User: The target is a bacterial Dabb family protein: MSTTEKKPVEHLVILRWKSTASESAKKDAEEAIASLPKQIPGIDAYVGGRQNSPEAPGRGWDFGFRMTFRDIESRDVYLTHPVHVDVKTRFIEPIMDAAVVFDFEH

The starting binder is a nanobody, numbered sequentially along its chain: EVQLVESGGGLVQAGGSLRLSCAASGSIGIRYWSRWYRQAPGKQRELVASIFINGITNYVDSVKGRFTISRDNAENTLYLQMNSLKPEDTAVYYCWDEIYGVILRNYWGQGTQVTVSS

Predicted complex (target, then binder):
Amino acid sequence: MSTTEKKPVEHLVILRWKSTASESAKKDAEEAIASLPKQIPGIDAYVGGRQNSPEAPGRGWDFGFRMTFRDIESRDVYLTHPVHVDVKTRFIEPIMDAAVVFDFEH
Amino acid sequence: EVQLVESGGGLVQAGGSLRLSCAASGSIGIRYWSRWYRQAPGKQRELVASIFINGITNYVDSVKGRFTISRDNAENTLYLQMNSLKPEDTAVYYCWDEIYGVILRNYWGQGTQVTVSS
């Protein structure tokens, strides 16, 4: 059996919180997202941080992160993984106004 | 910009059936997650059923085998078929969608009352 070339997937997400979101809820969401690599297989790297660009106009995007998945299959498993869904529903959705998602292989 | 409107609620006797609909209006993108929630008087809103874009479904234990979530992408409509209804199913039922148009947003419907009489 030959293996096909596995290409990592970069999963980029940029989040805008509701204007009513508390600082503690934002911190809790950020920490919960950062904990996902320890609990879900196939996430090879994670970085996340708050918006700090001087080029960002006005009330814009608040928090961004990048997850590196081992391959497409690992990324697809993540999308419905129970730990990811739990973080999403308990921490992100209550305070999220909008998101942008951009995935690519390399 | 997207509005979700539930319909199909009402009064039904125990053992009966209802089909709830949730129509999405406007120019909508791609639905990732769709869900039904319910809230009984004096209780917190609870997840009832969910469906992901790839068709994977989940249900709370109390409705498994009785309720079926489905959607019609051509009609932009989410459904909840509720069979073998019990008085304990009495609640306001809400649809929820996570939709990727230009950006990803989630939306709540206004709710529809379901009352199951004994």
């Amino acid at each position: 059996m030959s293996t096909t070339e596995k290409k990592p997937v970069e999963h980029l997400v940029i989040l805008r919180w509701k204007s009513t979101a508390s600082e503690s809820a934002k911190k809790d969401a950020e920490e919960a997202i950062a904990s996902l690599p320890k609990q879900i297989p196939g996430i090879d790297a994670y970085v996340g941080g708050r918006q700090n660009s001087p080029e960002a106009p006005g009330r814009g995007w608040d928090f961004g992160f990048r997850m590196t998945f081992r391959d497409i299959e690992s990324r697809d498993v993540y999308l419905t993984h129970p730990v990811h869904v739990d973080v999403k529903t308990r921490f992100i959705e209550p305070i999220m106004d909008a998101a942008v998602v951009f995935d690519f292989e390399h | 910009e997207v509005q979700l409107v539930e319909s199909g609620g009402g009064l039904v006797q125990a053992g009966g059936s209802l089909r709830l609909s949730c129509a999405a209006s406007g120019s909508i993108g791609i639905r990732y997650w769709s869900r039904w929630y319910r809230q009984a008087p004096g209780k917190q809103r609870e997840l009832v059923a969910s469906i992901f874009i790839n068709g994977i479904t989940n249900y709370v234990d109390s409705v498994k085998g009785r309720f079926t979530i489905s959607r019609d992408n051509a009609e932009n409509t989410l459904y909840l078929q509720m069979n073998s209804l019990k008085p304990e199913d009495t609640a306001v039922y809400y649809c929820w969608d996570e939709i990727y148009g230009v950006i990803l947003r989630n939306y709540w419907g206004q709710g529809t009352q379901v009352t199951v009489s004994s």

Expert: Every structure and effect on binding here is a computational prediction, not a measurement.

User: The first design pairs p.Phe52Ile in CDR2 with p.Trp96Gly in CDR3. The binder's Phe52 rests on target Leu79 and Thr80, and its Trp96 on target Glu93. Is the pair neutral for binding?

Expert: No, it's predicted to be highly detrimental. No reliable binding mode emerges. Losing two aromatic rings probably strips away support against the target's helical residues, though their shares can't be separated.

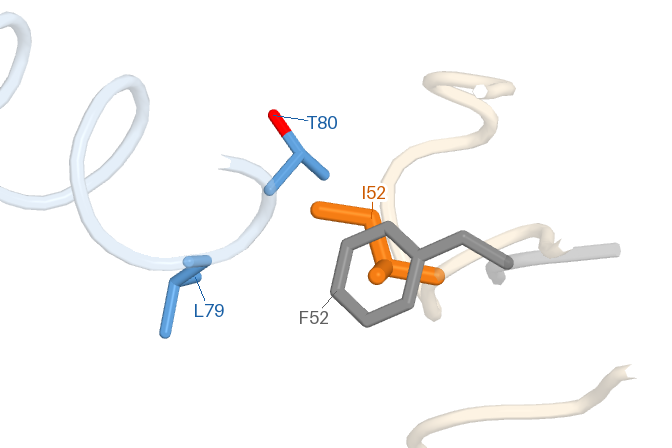
Binder p.Phe52Ile beside target Leu79 and Thr80, with the old side chain gray, the new one orange and target residues blue. Each close-up shows one of several predicted models, with close polar atoms joined by dashes; the text goes by what most predictions agree on, which may be fewer bonds.

User: In which direction do p.Phe52His and p.Arg105Tyr push binding? Arg105, in CDR3, forms a salt bridge with target Asp97, touches Ala98 and lies near the like-charged Arg16.

Expert: Sharply downward in the prediction, and the nanobody's placement becomes uncertain. Histidine is more polar than phenylalanine and tyrosine lacks arginine's charge, so either could be responsible.

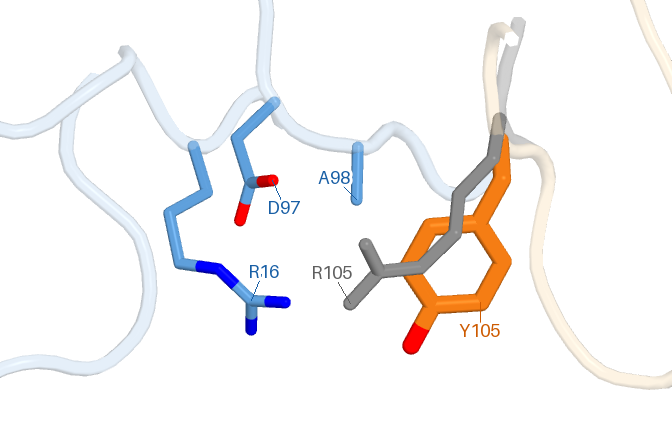
p.Arg105Tyr near target Arg16, Asp97 and Ala98.

User: Leu104, in CDR3, lies against target Ala99, and their backbones share a hydrogen bond. Is p.Leu104Tyr harmful or helpful?

Expert: Very harmful, by prediction. Tyrosine keeps both contacts and reaches target Val101, but the binder's Tyr100 loses its packing and hydrogen bond there. The larger side chain seems to displace its neighbor.

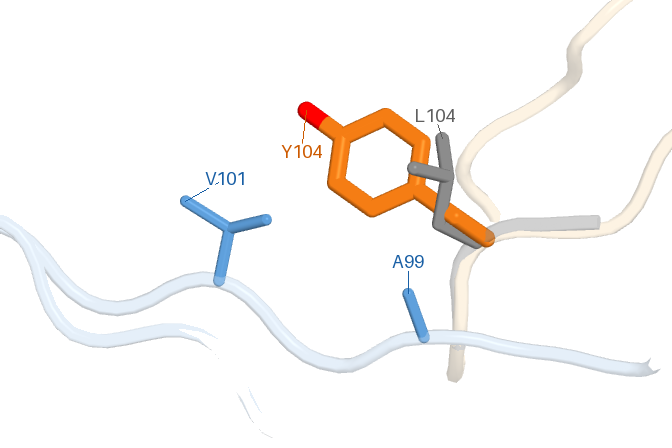
p.Leu104Tyr beside target Ala99 and Val101.

User: Consider p.Ile53Tyr, at a CDR2 position with no stable target contact. Does it raise, lower or preserve binding?

Expert: It roughly preserves predicted binding. Tyrosine doesn't engage the target either, which likely explains the tolerance. The starting nanobody remains the current lead.

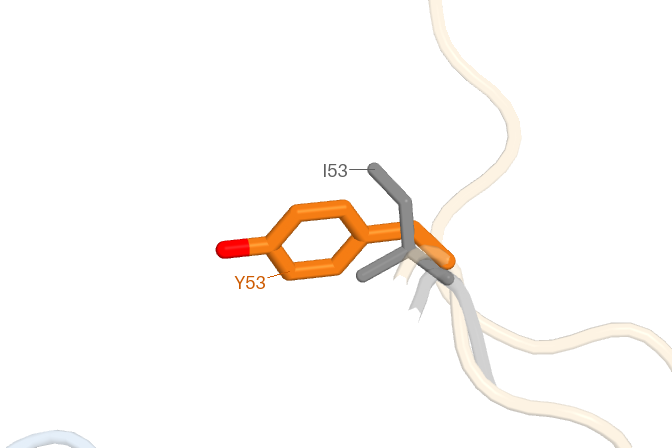
p.Ile53Tyr, with no target residue close enough to draw.

User: If p.Trp96Val and p.Tyr100Trp were made, would binding suffer? Trp96 leans on target Glu93, while Tyr100 touches target Val101 and hydrogen-bonds to its backbone.

Expert: Yes, it's expected to suffer badly. Neither replacement holds a lasting contact. Binder Trp33 trades target Thr80 for Lys88, and Phe52 leaves Leu79. New contacts, from binder Tyr37 to Glu93 and Leu104 to Met96, apparently can't compensate.

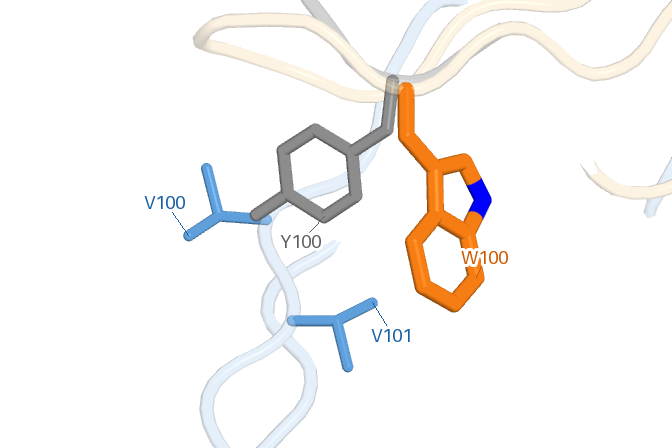
p.Tyr100Trp near target Val100 and Val101.

User: Classify p.Ile56Leu with p.Glu98Tyr: enhancing, neutral or detrimental? Ile56, in CDR2, grazes target Thr80. Glu98, in CDR3, forms a salt bridge with target Lys88 and sits near Glu93.

Expert: Strongly detrimental in the model, which finds no convincing arrangement for the complex. Removing the charge that pairs with Lys88 is a plausible cause, but that mutation isn't isolated.

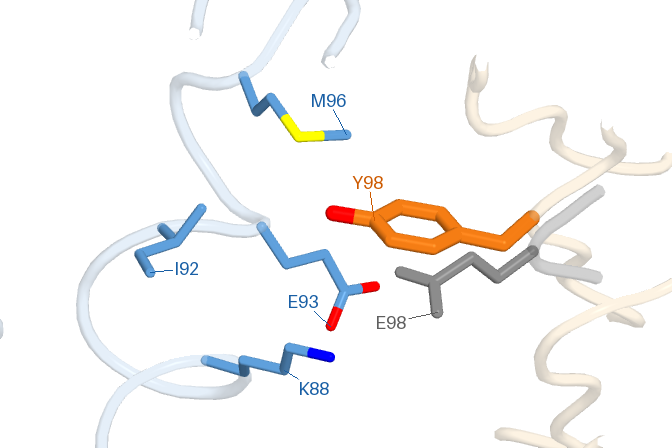
p.Glu98Tyr among target Lys88, Ile92, Glu93 and Met96.

User: Asn106, in CDR3, only brushes target Glu93 and Met96. Is p.Asn106Met a neutral change?

Expert: No, it's predicted to be beneficial. Methionine settles against both residues, its longer, flexible, nonpolar side chain probably filling space that asparagine leaves open. This design becomes the current lead.

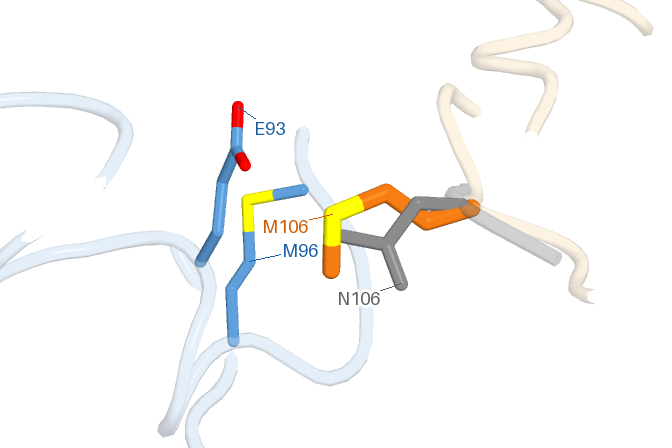
p.Asn106Met beside target Glu93 and Met96.

User: In that lead, Trp96 still meets target Glu93 and Leu104 meets Ala99. Which way do p.Trp96Val and p.Leu104Trp push binding?

Expert: Far downward, computationally, with no dependable docking. A gap at binder position 96, crowding at 104, or both could explain it.

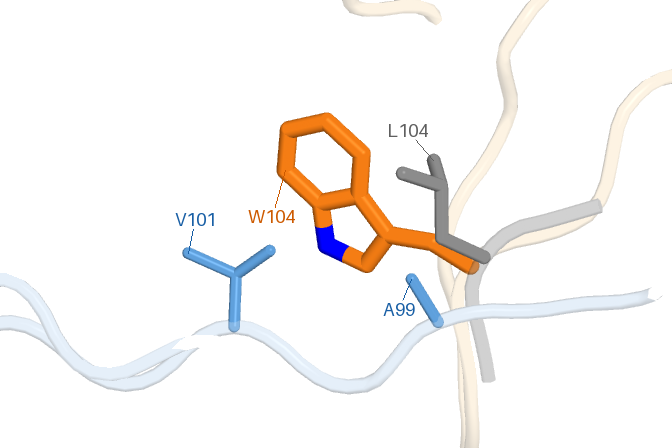
p.Leu104Trp near target Ala99 and Val101.

User: In the current lead, Arg105 touches target Ala98 and lies near Arg16, without a steady salt bridge to Asp97. Is p.Arg105Lys harmful or helpful?

Expert: Neither; it's predicted to be roughly neutral. Lysine keeps those neighbors and pairs with Asp97, suggesting that either long, positive side chain fits. The lead keeps arginine.

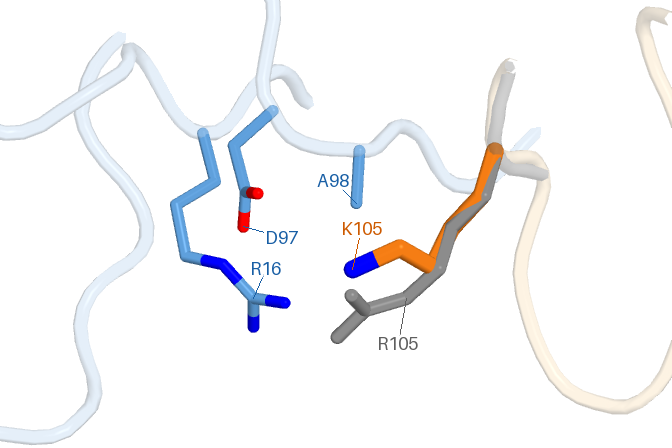
p.Arg105Lys near target Arg16, Asp97 and Ala98.

User: Consider p.Trp33Leu with p.Trp96Lys. Trp33, in CDR1, covers target Thr80 and Val85, and Trp96 lies on Glu93. Do they raise, lower or preserve binding?

Expert: They lower predicted binding greatly. Leu33 merely skims target Lys88. Lys96 gains a salt bridge with Glu93 and binder Ile56 settles onto Thr80, but these seem poor substitutes for two broad rings.

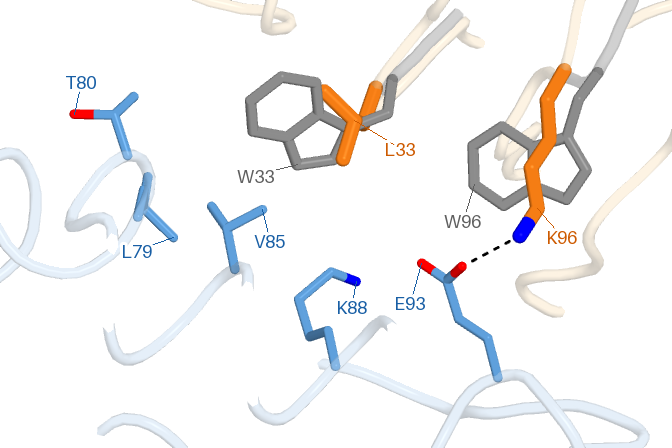
p.Trp33Leu and p.Trp96Lys with target Leu79, Thr80, Val85, Lys88 and Glu93.

User: If p.Ile30Thr and p.Ile103Val were made, would binding suffer? Ile30, in CDR1, has no consistent target contact, while Ile103, in CDR3, sits against target Trp61 and Ala98.

Expert: No, modelled binding would actually improve. Val103 keeps both contacts and Thr30 makes none, so the contacts don't explain the gain or show which mutation supplies it. Both join Met106 in the current lead.

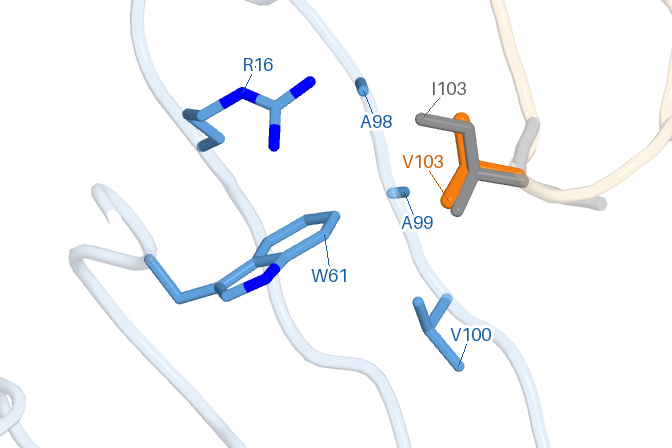
p.Ile103Val among target Arg16, Trp61, Ala98, Ala99 and Val100.

User: Classify p.Arg31Phe with p.Tyr32Pro: enhancing, neutral or detrimental? Neither original CDR1 residue stays in touch with the target.

Expert: Enhancing, according to the prediction. The replacements don't engage the target either. Proline might stiffen the loop next to binder Trp33, but that is conjecture. Both mutations enter the current lead.

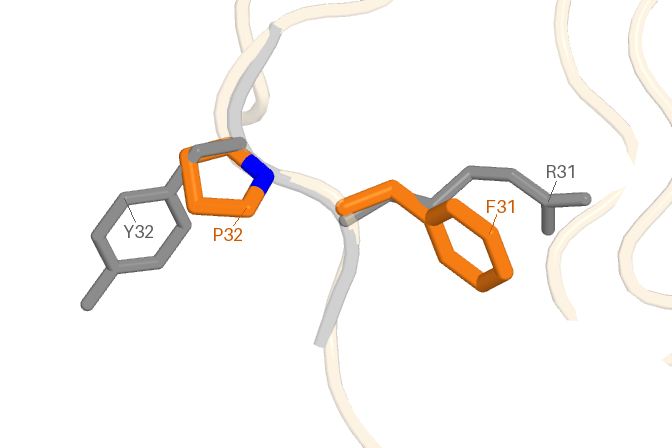
p.Arg31Phe and p.Tyr32Pro, with no target residue near enough to draw.

User: Leu104 retains its packing and backbone bond with target Ala99. Arg105 now pairs with Asp97 and touches Ala98, near Arg16. Are p.Leu104Glu and p.Arg105His together neutral?

Expert: No, they're predicted to be severely detrimental. Glu104 keeps the Ala99 contacts and adds a salt bridge with target Lys88. His105 stays on Ala98 but swaps its salt bridge for a hydrogen bond to Asp97's backbone, and binder Val103 slips off Ala98. The new charge pair apparently can't offset the disturbed fit along this strand.

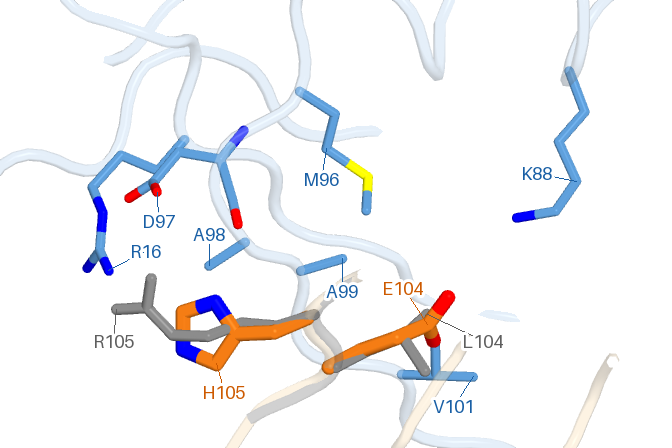
p.Leu104Glu and p.Arg105His with target Arg16, Lys88, Met96, Asp97, Ala98, Ala99 and Val101.

User: In which direction does p.Trp96Glu push binding, given that the tryptophan rests on target Glu93?

Expert: Steeply downward in the model. Glu96 puts a negative charge beside Glu93, probably adding repulsion to the loss of ring packing. This mutation stands alone, so position 96 itself appears to matter.

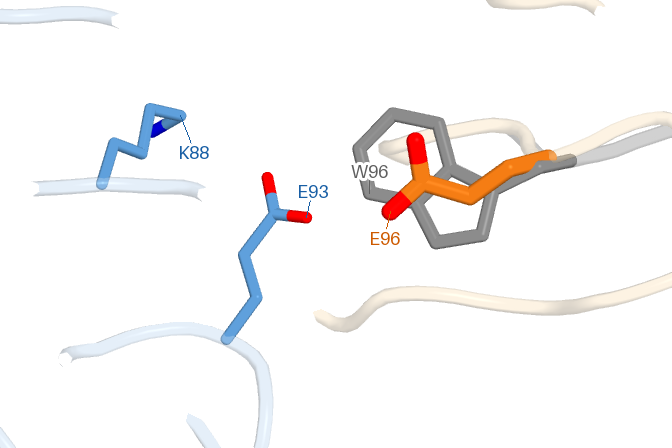
p.Trp96Glu near target Lys88 and Glu93.

User: Is p.Leu104Phe harmful or helpful? The leucine has its side-chain and backbone contacts with target Ala99.

Expert: Harmful, the prediction says, though less so than tyrosine was earlier. Phenylalanine keeps both contacts, so they don't account for the decline. A rigid ring may simply fit less well than leucine.

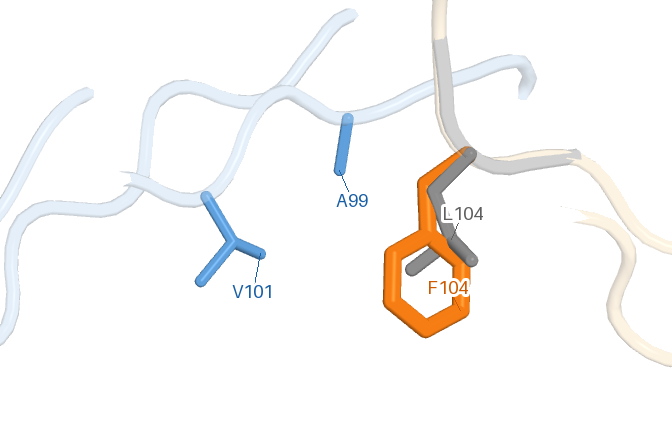
p.Leu104Phe beside target Ala99 and Val101.

User: Consider p.Trp96Asp with p.Glu98Leu, replacing the ring on target Glu93 and the salt-bridge partner of target Lys88. Do they raise, lower or preserve binding?

Expert: They lower expected binding drastically, leaving no trustworthy model of the complex. Aspartate could repel Glu93, and leucine can't balance Lys88's charge; both may contribute.

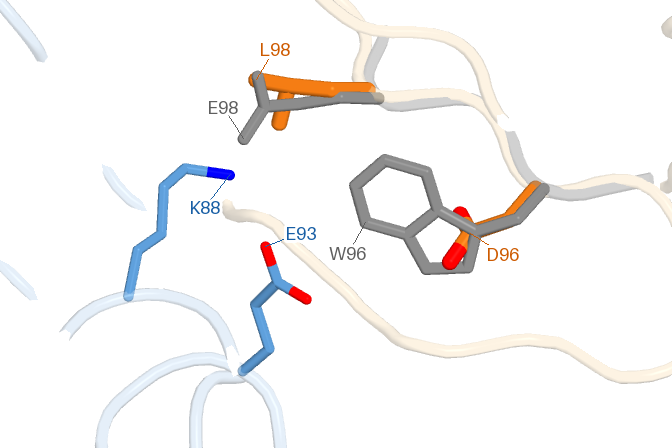
p.Trp96Asp and p.Glu98Leu, laid onto the earlier design's pose, with target Lys88 and Glu93.

User: If p.Arg35Lys and p.Tyr100Phe were made, would binding suffer? Arg35, in CDR1, forms a salt bridge with target Glu93 near Lys88. Tyr100 packs against target Val101 and hydrogen-bonds to its backbone.

Expert: Yes, it's predicted to suffer. Lys35 keeps the salt bridge and adds a hydrogen bond to target Thr89. Phe100 still touches Val101 but loses the hydrogen bond. The missing hydroxyl is a likely culprit, though lysine may share the blame.

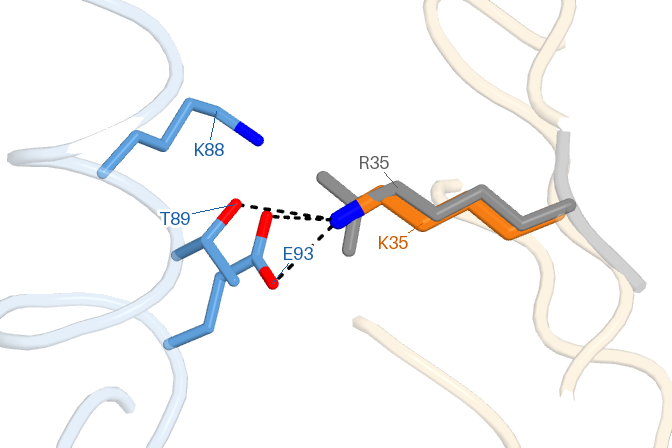
p.Arg35Lys near target Lys88, Thr89 and Glu93.

User: Classify p.Phe52Ile with p.Trp96His: enhancing, neutral or detrimental? Phe52 spans target Leu79 and Thr80, and Trp96 meets Glu93.

Expert: Heavily detrimental, as computed. Ile52 reaches only Thr80, His96 hardly meets Glu93, and binder Trp33 shifts from Thr80 to Lys88. The smaller side chains seem unable to cover the same surface.

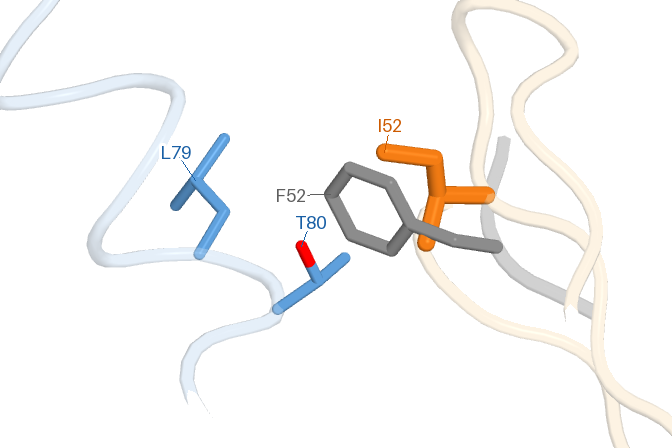
p.Phe52Ile beside target Leu79 and Thr80.

User: Which design is best overall, and what does this target want from a binder?

Expert: The best carries p.Ile30Thr, p.Arg31Phe, p.Tyr32Pro, p.Ile103Val and p.Asn106Met. It is predicted to bind far better than the start, with a confidently modelled interface: EVQLVESGGGLVQAGGSLRLSCAASGSIGTFPWSRWYRQAPGKQRELVASIFINGITNYVDSVKGRFTISRDNAENTLYLQMNSLKPEDTAVYYCWDEIYGVVLRMYWGQGTQVTVSS

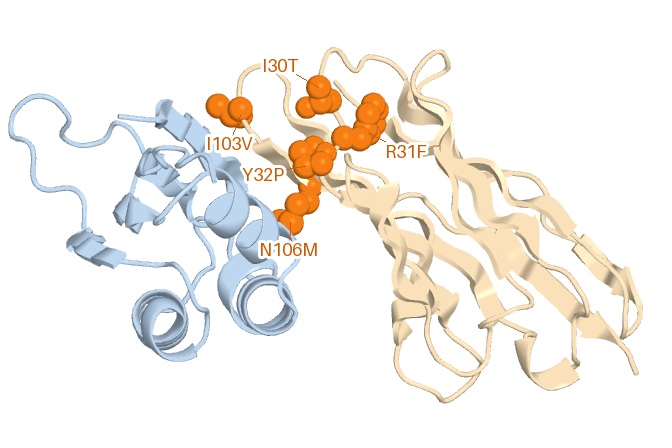
The whole final complex, with the target pale blue, the binder pale orange and side chains that differ from the start as orange spheres.

The predictions favor large aromatic side chains against the target's helical residues: binder Trp33 on Thr80 and Val85, Phe52 on Leu79 and Thr80, and Trp96 on Glu93. They also favor complementary charges, with binder Arg35 facing Glu93, Glu98 facing Lys88, and arginine or lysine at 105 facing Asp97. Many of these positions change only in pairs, so their individual importance is uncertain.

Along the target's strand, the favored CDR3 has Tyr100 hydrogen-bonding to Val101, a compact Val103 against Trp61 and Ala98, and Leu104 pairing backbones with Ala99. Binder Met106 adds packing on target Glu93 and Met96, the only gain traceable to one mutation. Binder positions 30 to 32 and 53 leave room for change.

The predictions argue against replacing Trp96, putting an aromatic ring at 104, or giving up existing packing for a new salt bridge.